Biochemist: The site on this DUF1801 domain-containing protein from Actinomycetes mixes aromatic rings and prolines with lysines and small polar side chains. How does a nanobody cover the greasy parts while satisfying the polar ones?

The target sequence: MAPQFATIDDYIASYPDDVQSILEEVRRTIRSAVPAPGETISYAMPTITLDGKPLVYFAAWKQHIGLYPIPRADEATERDLAPYRSTKDTVKLPFDKPIPYDLVKRLAELLVTKRAENAD

The starting nanobody: QVQLVESGGGLVQAGGSLRLSCAASGSTISDYAIGWYRQAPGKQRDFLAVILPFGETRYADSVKGRFTISRDNAKNTAYLQMNSLKVEDTAVYYCAALDLGLRGSEYWGQGTQVTVSS

Structure prediction before any mutation:
Amino acid sequence: MAPQFATIDDYIASYPDDVQSILEEVRRTIRSAVPAPGETISYAMPTITLDGKPLVYFAAWKQHIGLYPIPRADEATERDLAPYRSTKDTVKLPFDKPIPYDLVKRLAELLVTKRAENAD
Amino acid sequence: QVQLVESGGGLVQAGGSLRLSCAASGSTISDYAIGWYRQAPGKQRDFLAVILPFGETRYADSVKGRFTISRDNAKNTAYLQMNSLKVEDTAVYYCAALDLGLRGSEYWGQGTQVTVSS
Repeated sequence: MAPQFATIDDYIASYPDDVQSILEEVRRTIRSAVPAPGETISYAMPTITLDGKPLVYFAAWKQHIGLYPIPRADEATERDLAPYRSTKDTVKLPFDKPIPYDLVKRLAELLVTKRAENAD
Repeated sequence: QVQLVESGGGLVQAGGSLRLSCAASGSTISDYAIGWYRQAPGKQRDFLAVILPFGETRYADSVKGRFTISRDNAKNTAYLQMNSLKVEDTAVYYCAALDLGLRGSEYWGQGTQVTVSS
């Protein structure tokens, strides 16, 4: 396979410096919430893995960072997510607003919890 | 389970155009990421294009500007419009669907041959 990007480093390096900084901090934030995280590129998107399986995709688009999948969270978290929800399982973080890294971390933690619940 | 069937391949002259279709059955794919890939004999599968449920797209550099991915959710079908075809585009073309939900299920079609003659 001849992927467009071999690694998340290569993906990030293809963007302007300000977008690179955002992508690195999103990457770092997600990794901080995931035990023993792995990395790959899947469907041309940076992907953080848990136990070798994709956990969350993040990608830069023209005007935002996309995060997938972001399932329904508790009510308090959904209130915080409301400005960023796009469809039921997707979140868009616009570049023209401060990136809510604390919320990104909470979302990554949610995904780890959901993975554990589904492993039973 | 989702079944994917590619169609629209065939023989075309260099400089010509083809539109590939990826028809899905078994389940709706409106919430799936759809990708197109190709494989020439003796080579690994190459990424070409992806479209997300919102319509965000990304293309491999080798096809950017010539290929366009799209989807029609009412027909449960995705498309790859291929313009300005080159002999180097000769390959078997595959579509894939990835459930971006927690299950992460992935489905592949069986492929359709595209042959570009000089």

Structural biologist: All the structures and binding effects here come from calculation, not from experiment. Numbering runs sequentially along each chain, with no antibody scheme. Each variant is compared with the template, the best design up to that point, and mutations are always in the nanobody.

Biochemist: What comes of leucine in place of Gly101, in CDR3?

Structural biologist: Predicted binding is weaker. The glycine only grazes the target's Pro69, and with leucine no reliable binding arrangement emerges, so contacts cannot explain the loss. Gly101 stays.

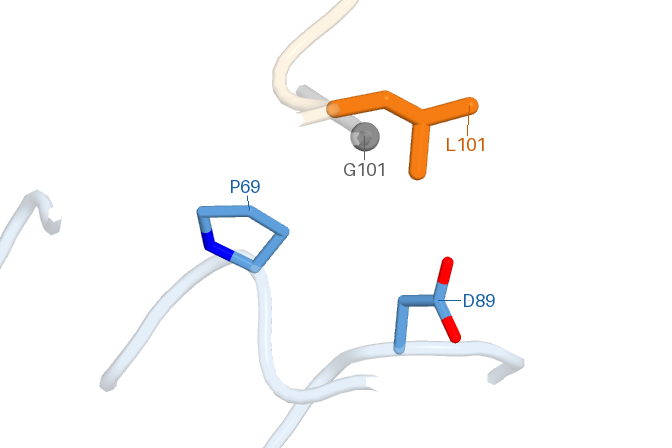
Leucine in place of Gly101 near the target's Pro69 and Asp89, with the old side chain gray, the new one orange and target residues blue. Only one of the repeated predictions is pictured each time, with dashes for its possible hydrogen bonds; the discussion ignores those that don't recur across predictions.

Biochemist: And proline in place of Gly35, aspartate in place of Phe54 and glutamine in place of Leu98, together?

Structural biologist: The modelled interface improves, and this becomes the template. Pro35 in CDR1 rests against the target's Tyr43, which glycine hardly reached. Gln98 in CDR3 gives up leucine's contact with the target's Tyr57 but hydrogen-bonds to Tyr43. In CDR2, Phe54 lies against the target's Ser86, Thr87, Thr90 and Lys92, whereas aspartate hydrogen-bonds to Tyr68 and the Thr87 backbone. That polar patch plausibly suits a carboxylate, though this variant cannot divide the credit.

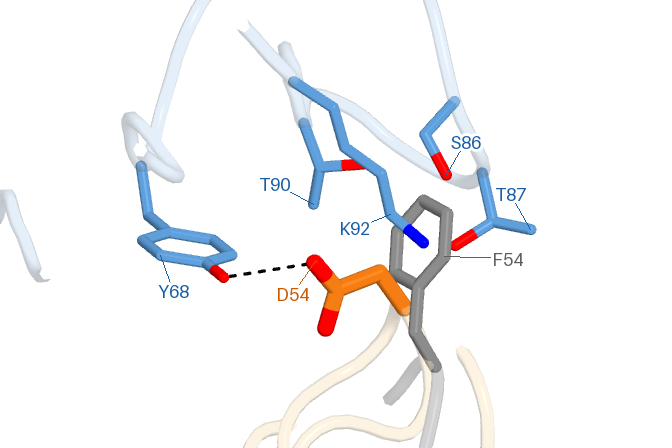
Aspartate in place of Phe54, with the target's Tyr68, Ser86, Thr87, Thr90 and Lys92.

Biochemist: What about tyrosine in place of Gln98?

Structural biologist: That variant is expected to be a weaker binder, so glutamine remains. Tyrosine still touches the target's Tyr43, but hydrogen-bonds to Tyr57 instead. The larger ring may fit this space less comfortably.

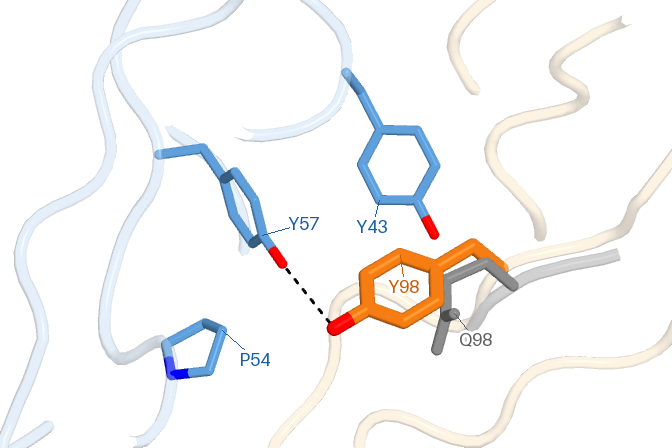
Tyrosine in place of Gln98, beside the target's Tyr43, Pro54 and Tyr57.

Biochemist: Suppose CDR2 has glutamate in place of Arg58.

Structural biologist: Predicted binding is far weaker, and the template keeps arginine. Arg58 hydrogen-bonds to the target's Tyr15 and Ala44 backbone while lying against Ala44 and Trp61. Glutamate bonds to the target's His64 and Tyr68 instead, and the nanobody shifts, pulling its Phe47 and Val50 off Tyr43. A carboxylate cannot donate hydrogen bonds as arginine does, which may cost an anchor.

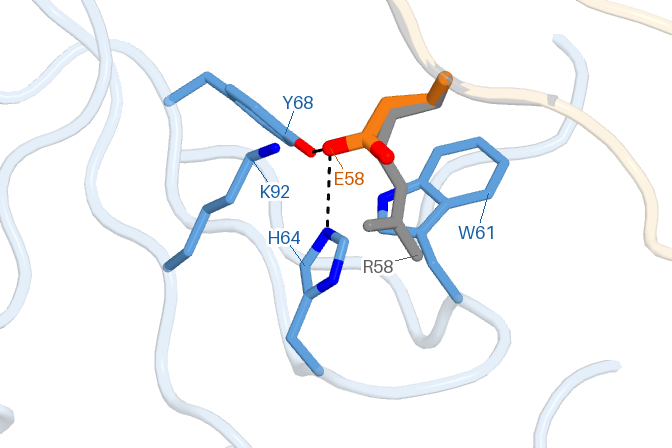
Glutamate in place of Arg58, with the old binder laid onto the new pose, near the target's Trp61, His64, Tyr68 and Lys92.

Biochemist: How does proline in place of Arg103 fare?

Structural biologist: Predicted binding is stronger, making this the template. The CDR3 arginine has no lasting partner, whereas proline settles against the target's Lys53 and Pro54, although the nanobody's Leu102 leaves Lys114. Proline may stiffen the loop, and it removes a positive charge near lysines.

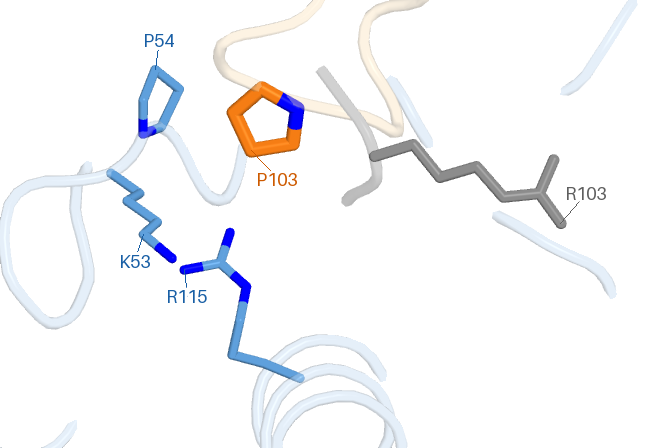
Proline in place of Arg103, with the old binder laid onto the new pose, near the target's Lys53, Pro54 and Arg115.

Biochemist: And phenylalanine in place of Asp54, restoring the original residue?

Structural biologist: The modelled interface deteriorates sharply. The ring touches the target's Ser86, Thr87 and Thr90, but loses the hydrogen bond to Tyr68 and the contact with Lys92. This isolates the value of aspartate, which stays, and suggests that polar pairing matters more here than bulk.

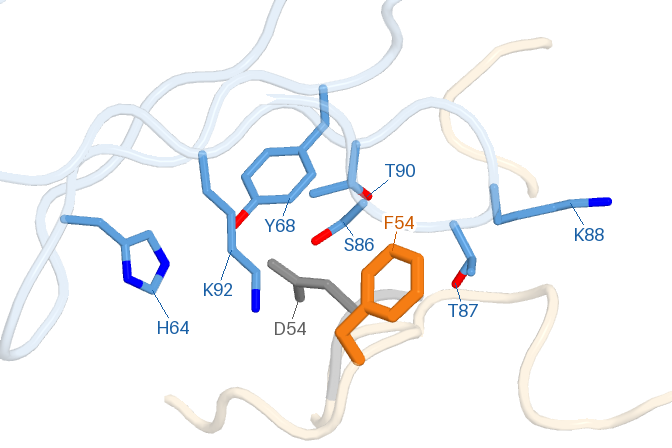
Phenylalanine in place of Asp54, among the target's Tyr68, Ser86, Thr87, Thr90 and Lys92.

Biochemist: What does valine in place of Gln98 do?

Structural biologist: Predicted binding is essentially unchanged, and the template stands. Valine touches the target's Tyr43 without hydrogen-bonding to it, while the nanobody's Asp54 gains a salt bridge to Lys92. Glutamine's hydrogen bond therefore looks dispensable, or is compensated.

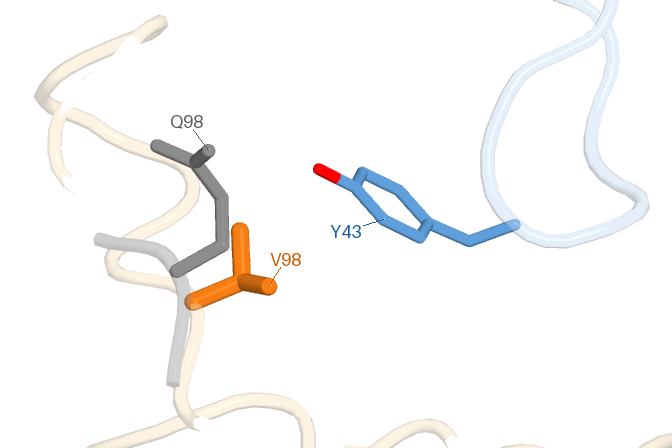
Valine in place of Gln98, next to the target's Tyr43.

Biochemist: Take threonine in place of Leu52, phenylalanine in place of Asp54 and aspartate in place of Glu106.

Structural biologist: This is expected to be a much weaker binder, and none is kept. In the template, Leu52 in CDR2 nestles among the target's Met45, Trp61 and Tyr68, Asp54 bonds to Tyr68, and Glu106 in CDR3 bonds to Tyr43. The variant has no dependable placement to inspect. Phe54 is harmful alone, so the other two cannot be judged.

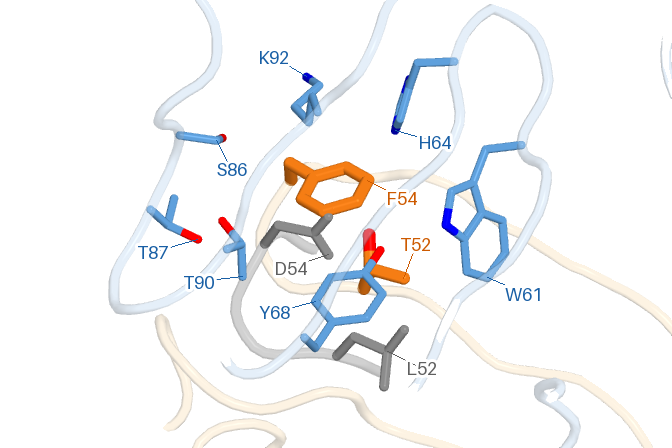
Phenylalanine in place of Asp54 and threonine in place of Leu52, near the target's Trp61, Tyr68, Thr90 and Lys92.

Biochemist: What happens with leucine in place of Gly101 on the current template?

Structural biologist: The modelled interface improves, and the mutation is carried forward. Where glycine skims the target's Pro69, leucine covers both Pro69 and Pro71, a natural hydrophobic match. The nanobody's Pro53 also reaches the target's Thr90, while its Leu100 leaves Tyr43 and Tyr68. The same mutation hurts the starting design, so the intervening changes, perhaps nearby Pro103, seem to position the loop to accept it.

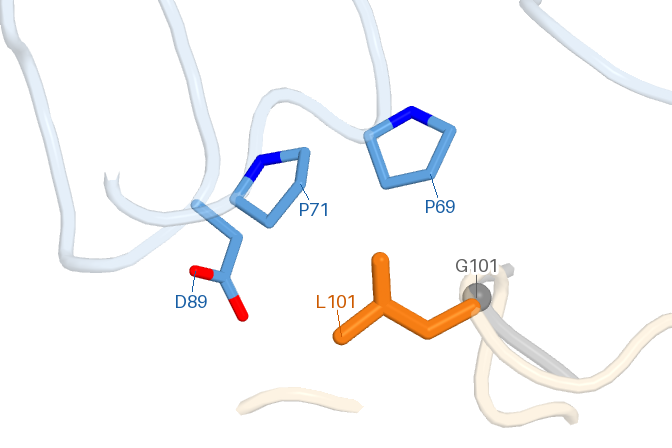
Leucine in place of Gly101, by the target's Pro69, Pro71 and Asp89.

Biochemist: And phenylalanine in place of Asp54 with glutamate in place of Arg58?

Structural biologist: Predicted binding is much weaker, as with each separately, so both are dropped. Phe54 touches the target's Tyr68 but cannot hydrogen-bond to it. Glu58 retains contact with the target's Ala44 but loses Trp61 and both of arginine's hydrogen bonds. A new salt bridge from the nanobody's Glu56 to Lys92 does not make up for this.

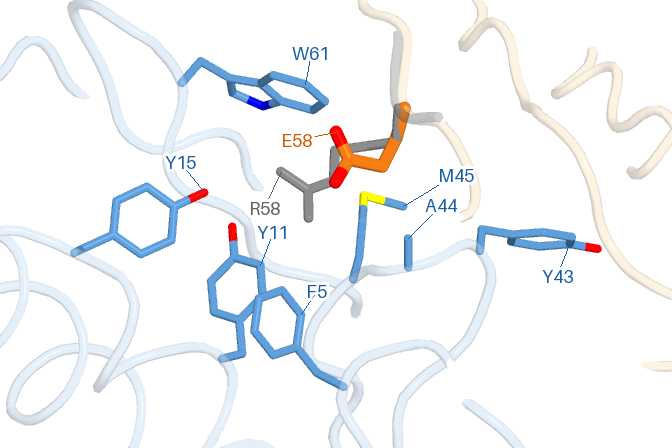
Glutamate in place of Arg58, near the target's Tyr15, Tyr43, Ala44 and Trp61.

Biochemist: How about asparagine in place of Arg58 and isoleucine in place of Tyr59?

Structural biologist: The pair is expected to give a stronger binder, and both join the template. Asparagine keeps contact with the target's Ala44 and Trp61, replacing arginine's hydrogen bonds with one to the Tyr43 backbone. Tyr59 only brushes the target's Gln4, and isoleucine has no consistent partner. Position 58 may want a hydrogen-bond donor more than a positive charge, but neither mutation is isolated.

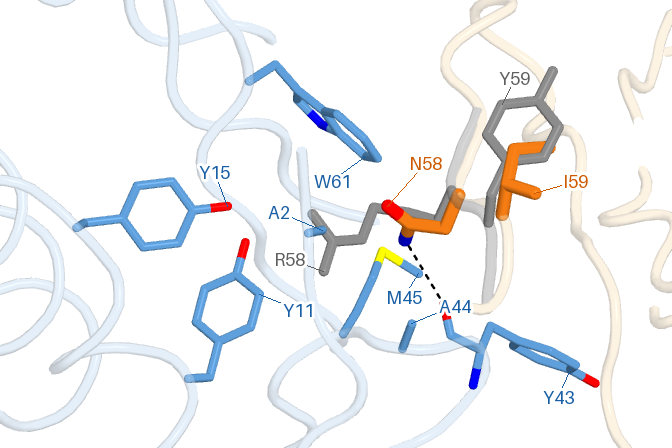
Asparagine in place of Arg58 and isoleucine in place of Tyr59, near the target's Tyr15, Tyr43, Ala44 and Trp61.

Biochemist: What of valine in place of Glu56 and isoleucine in place of Leu101?

Structural biologist: The modelled interface deteriorates, and neither is adopted. In CDR2, valine keeps glutamate's contact with the target's Trp61 but loses its hydrogen bond to His64. Isoleucine, branching closer to the backbone, reaches the target's Pro69 but not Pro71. Either loss could be responsible.

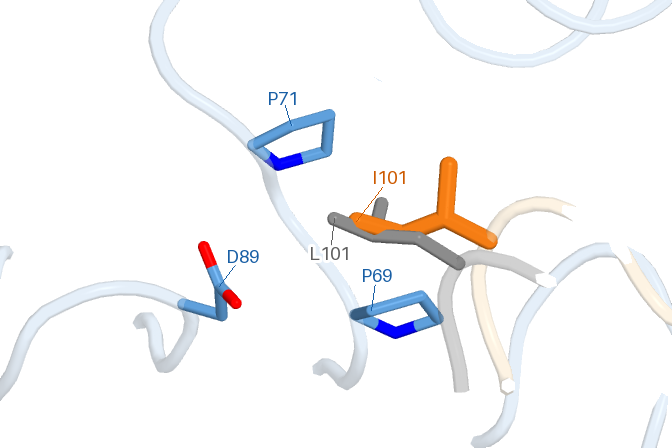
Isoleucine in place of Leu101, near the target's Pro69, Pro71 and Asp89.

Biochemist: And aspartate in place of Glu56?

Structural biologist: Predicted binding is weaker, so glutamate stays. Aspartate preserves the contact with the target's Trp61 and the bond to His64, even adding one to Tyr68. The contacts don't account for this result.

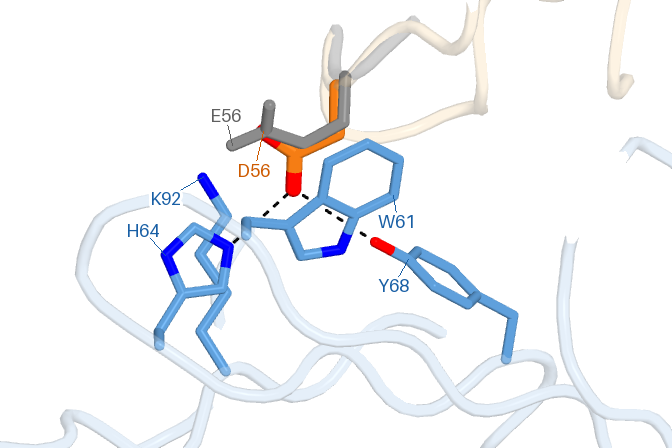
Aspartate in place of Glu56, with the target's Trp61, His64, Tyr68 and Lys92.

Biochemist: Consider isoleucine in place of Asp54 and tyrosine in place of Glu56.

Structural biologist: A far weaker binder is expected, and the template is unchanged. Tyr56 hydrogen-bonds to the target's His64 and Lys92, but Ile54 loses Tyr68 and Lys92, and the nanobody's Leu52 comes off Trp61. Losing aspartate is a likely cause, though tyrosine may contribute.

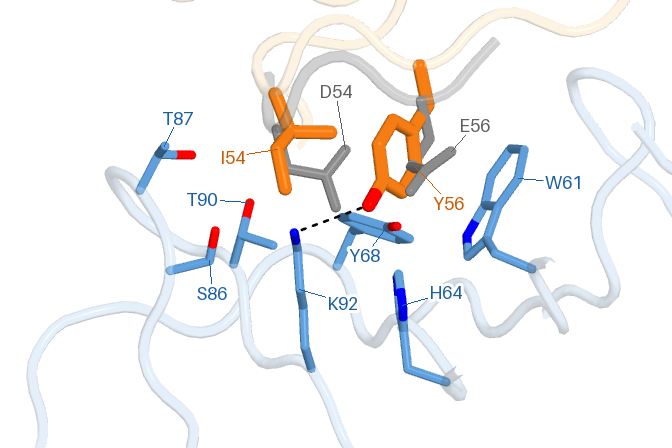
Isoleucine in place of Asp54 and tyrosine in place of Glu56, near the target's Trp61, His64, Tyr68, Thr90 and Lys92.

Biochemist: What about phenylalanine in place of Leu52, tyrosine in place of Asp54 and tryptophan in place of Ile59?

Structural biologist: The modelled interface deteriorates greatly, and all three are discarded. Phe52 exchanges the target's Trp61 for Tyr43, Tyr54 lacks aspartate's bond to Tyr68, and Trp59 scarcely meets Ala44. Three large rings may crowd CDR2, but the blame cannot be apportioned.

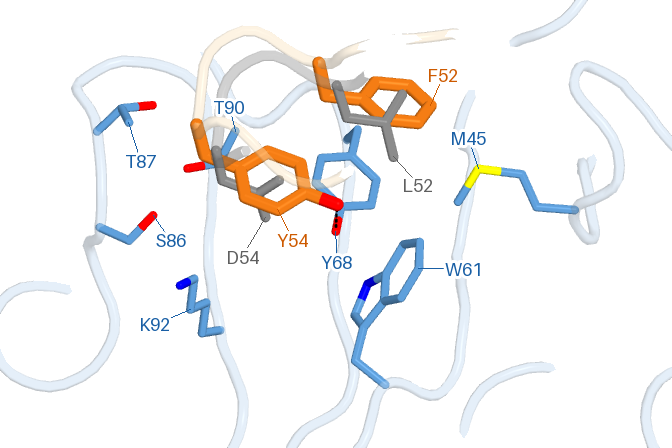
Tyrosine in place of Asp54 and phenylalanine in place of Leu52, near the target's Met45, Trp61, Tyr68 and Thr90.

Biochemist: In CDR1, what does leucine in place of Asp31 do?

Structural biologist: Predicted binding stays about level, and aspartate is retained. Its salt bridge to the target's Lys88 gives way to a glancing contact. That charge pair seems to add little, perhaps because water competes for it.

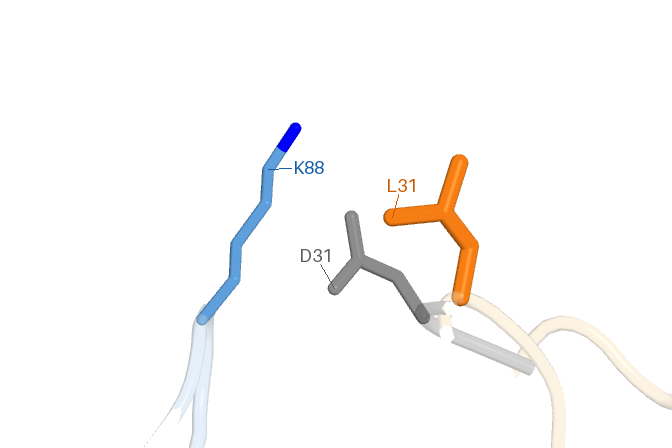
Leucine in place of Asp31, beside the target's Lys88.

Biochemist: And methionine in place of Leu52?

Structural biologist: The modelled interface is comparable, so leucine stays. Methionine holds the target's Met45 and Tyr68 but misses Trp61. This spot apparently tolerates another hydrophobic chain of similar size.

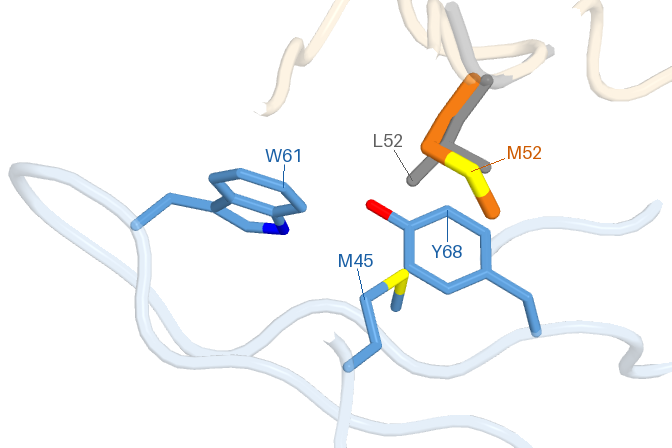
Methionine in place of Leu52, with the target's Met45, Trp61 and Tyr68.

Biochemist: Which design comes out best overall?

Structural biologist: The one carrying Pro35, Asp54, Asn58, Ile59, Gln98, Leu101 and Pro103. Its predicted binding is far stronger than the starting nanobody's, and its interface is modelled with confidence.

Its sequence: QVQLVESGGGLVQAGGSLRLSCAASGSTISDYAIPWYRQAPGKQRDFLAVILPDGETNIADSVKGRFTISRDNAKNTAYLQMNSLKVEDTAVYYCAAQDLLLPGSEYWGQGTQVTVSS

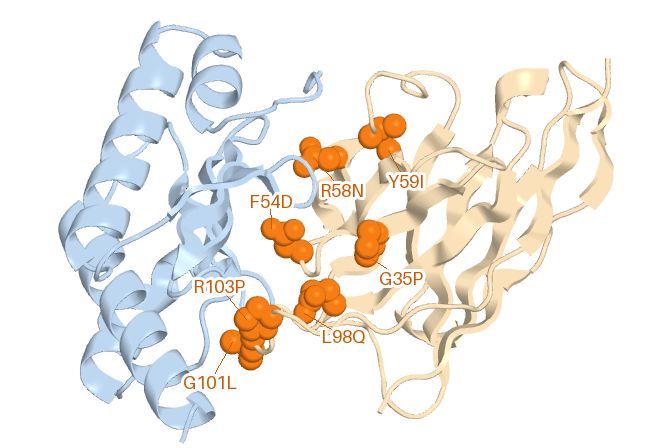
The final complex, with the target pale blue, the nanobody pale orange and side chains that differ from the start as orange spheres.

Biochemist: So what does this target want from a binder?

Structural biologist: The predictions favor a polar CDR2 around a hydrophobic residue. That means aspartate at 54 facing the target's Tyr68 and Lys92, glutamate at 56 reaching His64, a donor such as asparagine at 58 for the backbone around Tyr43, and leucine or methionine at 52 against Met45 and Tyr68. The nanobody's Pro35, Phe47, Val50 and glutamine or valine at 98 enclose the target's Tyr43. In CDR3, the predictions favor proline at 103 against the target's Lys53 and Pro54 and, once the other changes support it, leucine at 101 over Pro69 and Pro71. They argue against aromatic or greasy side chains at 54, glutamate at 58, shortening Glu56 to aspartate and tyrosine at 98.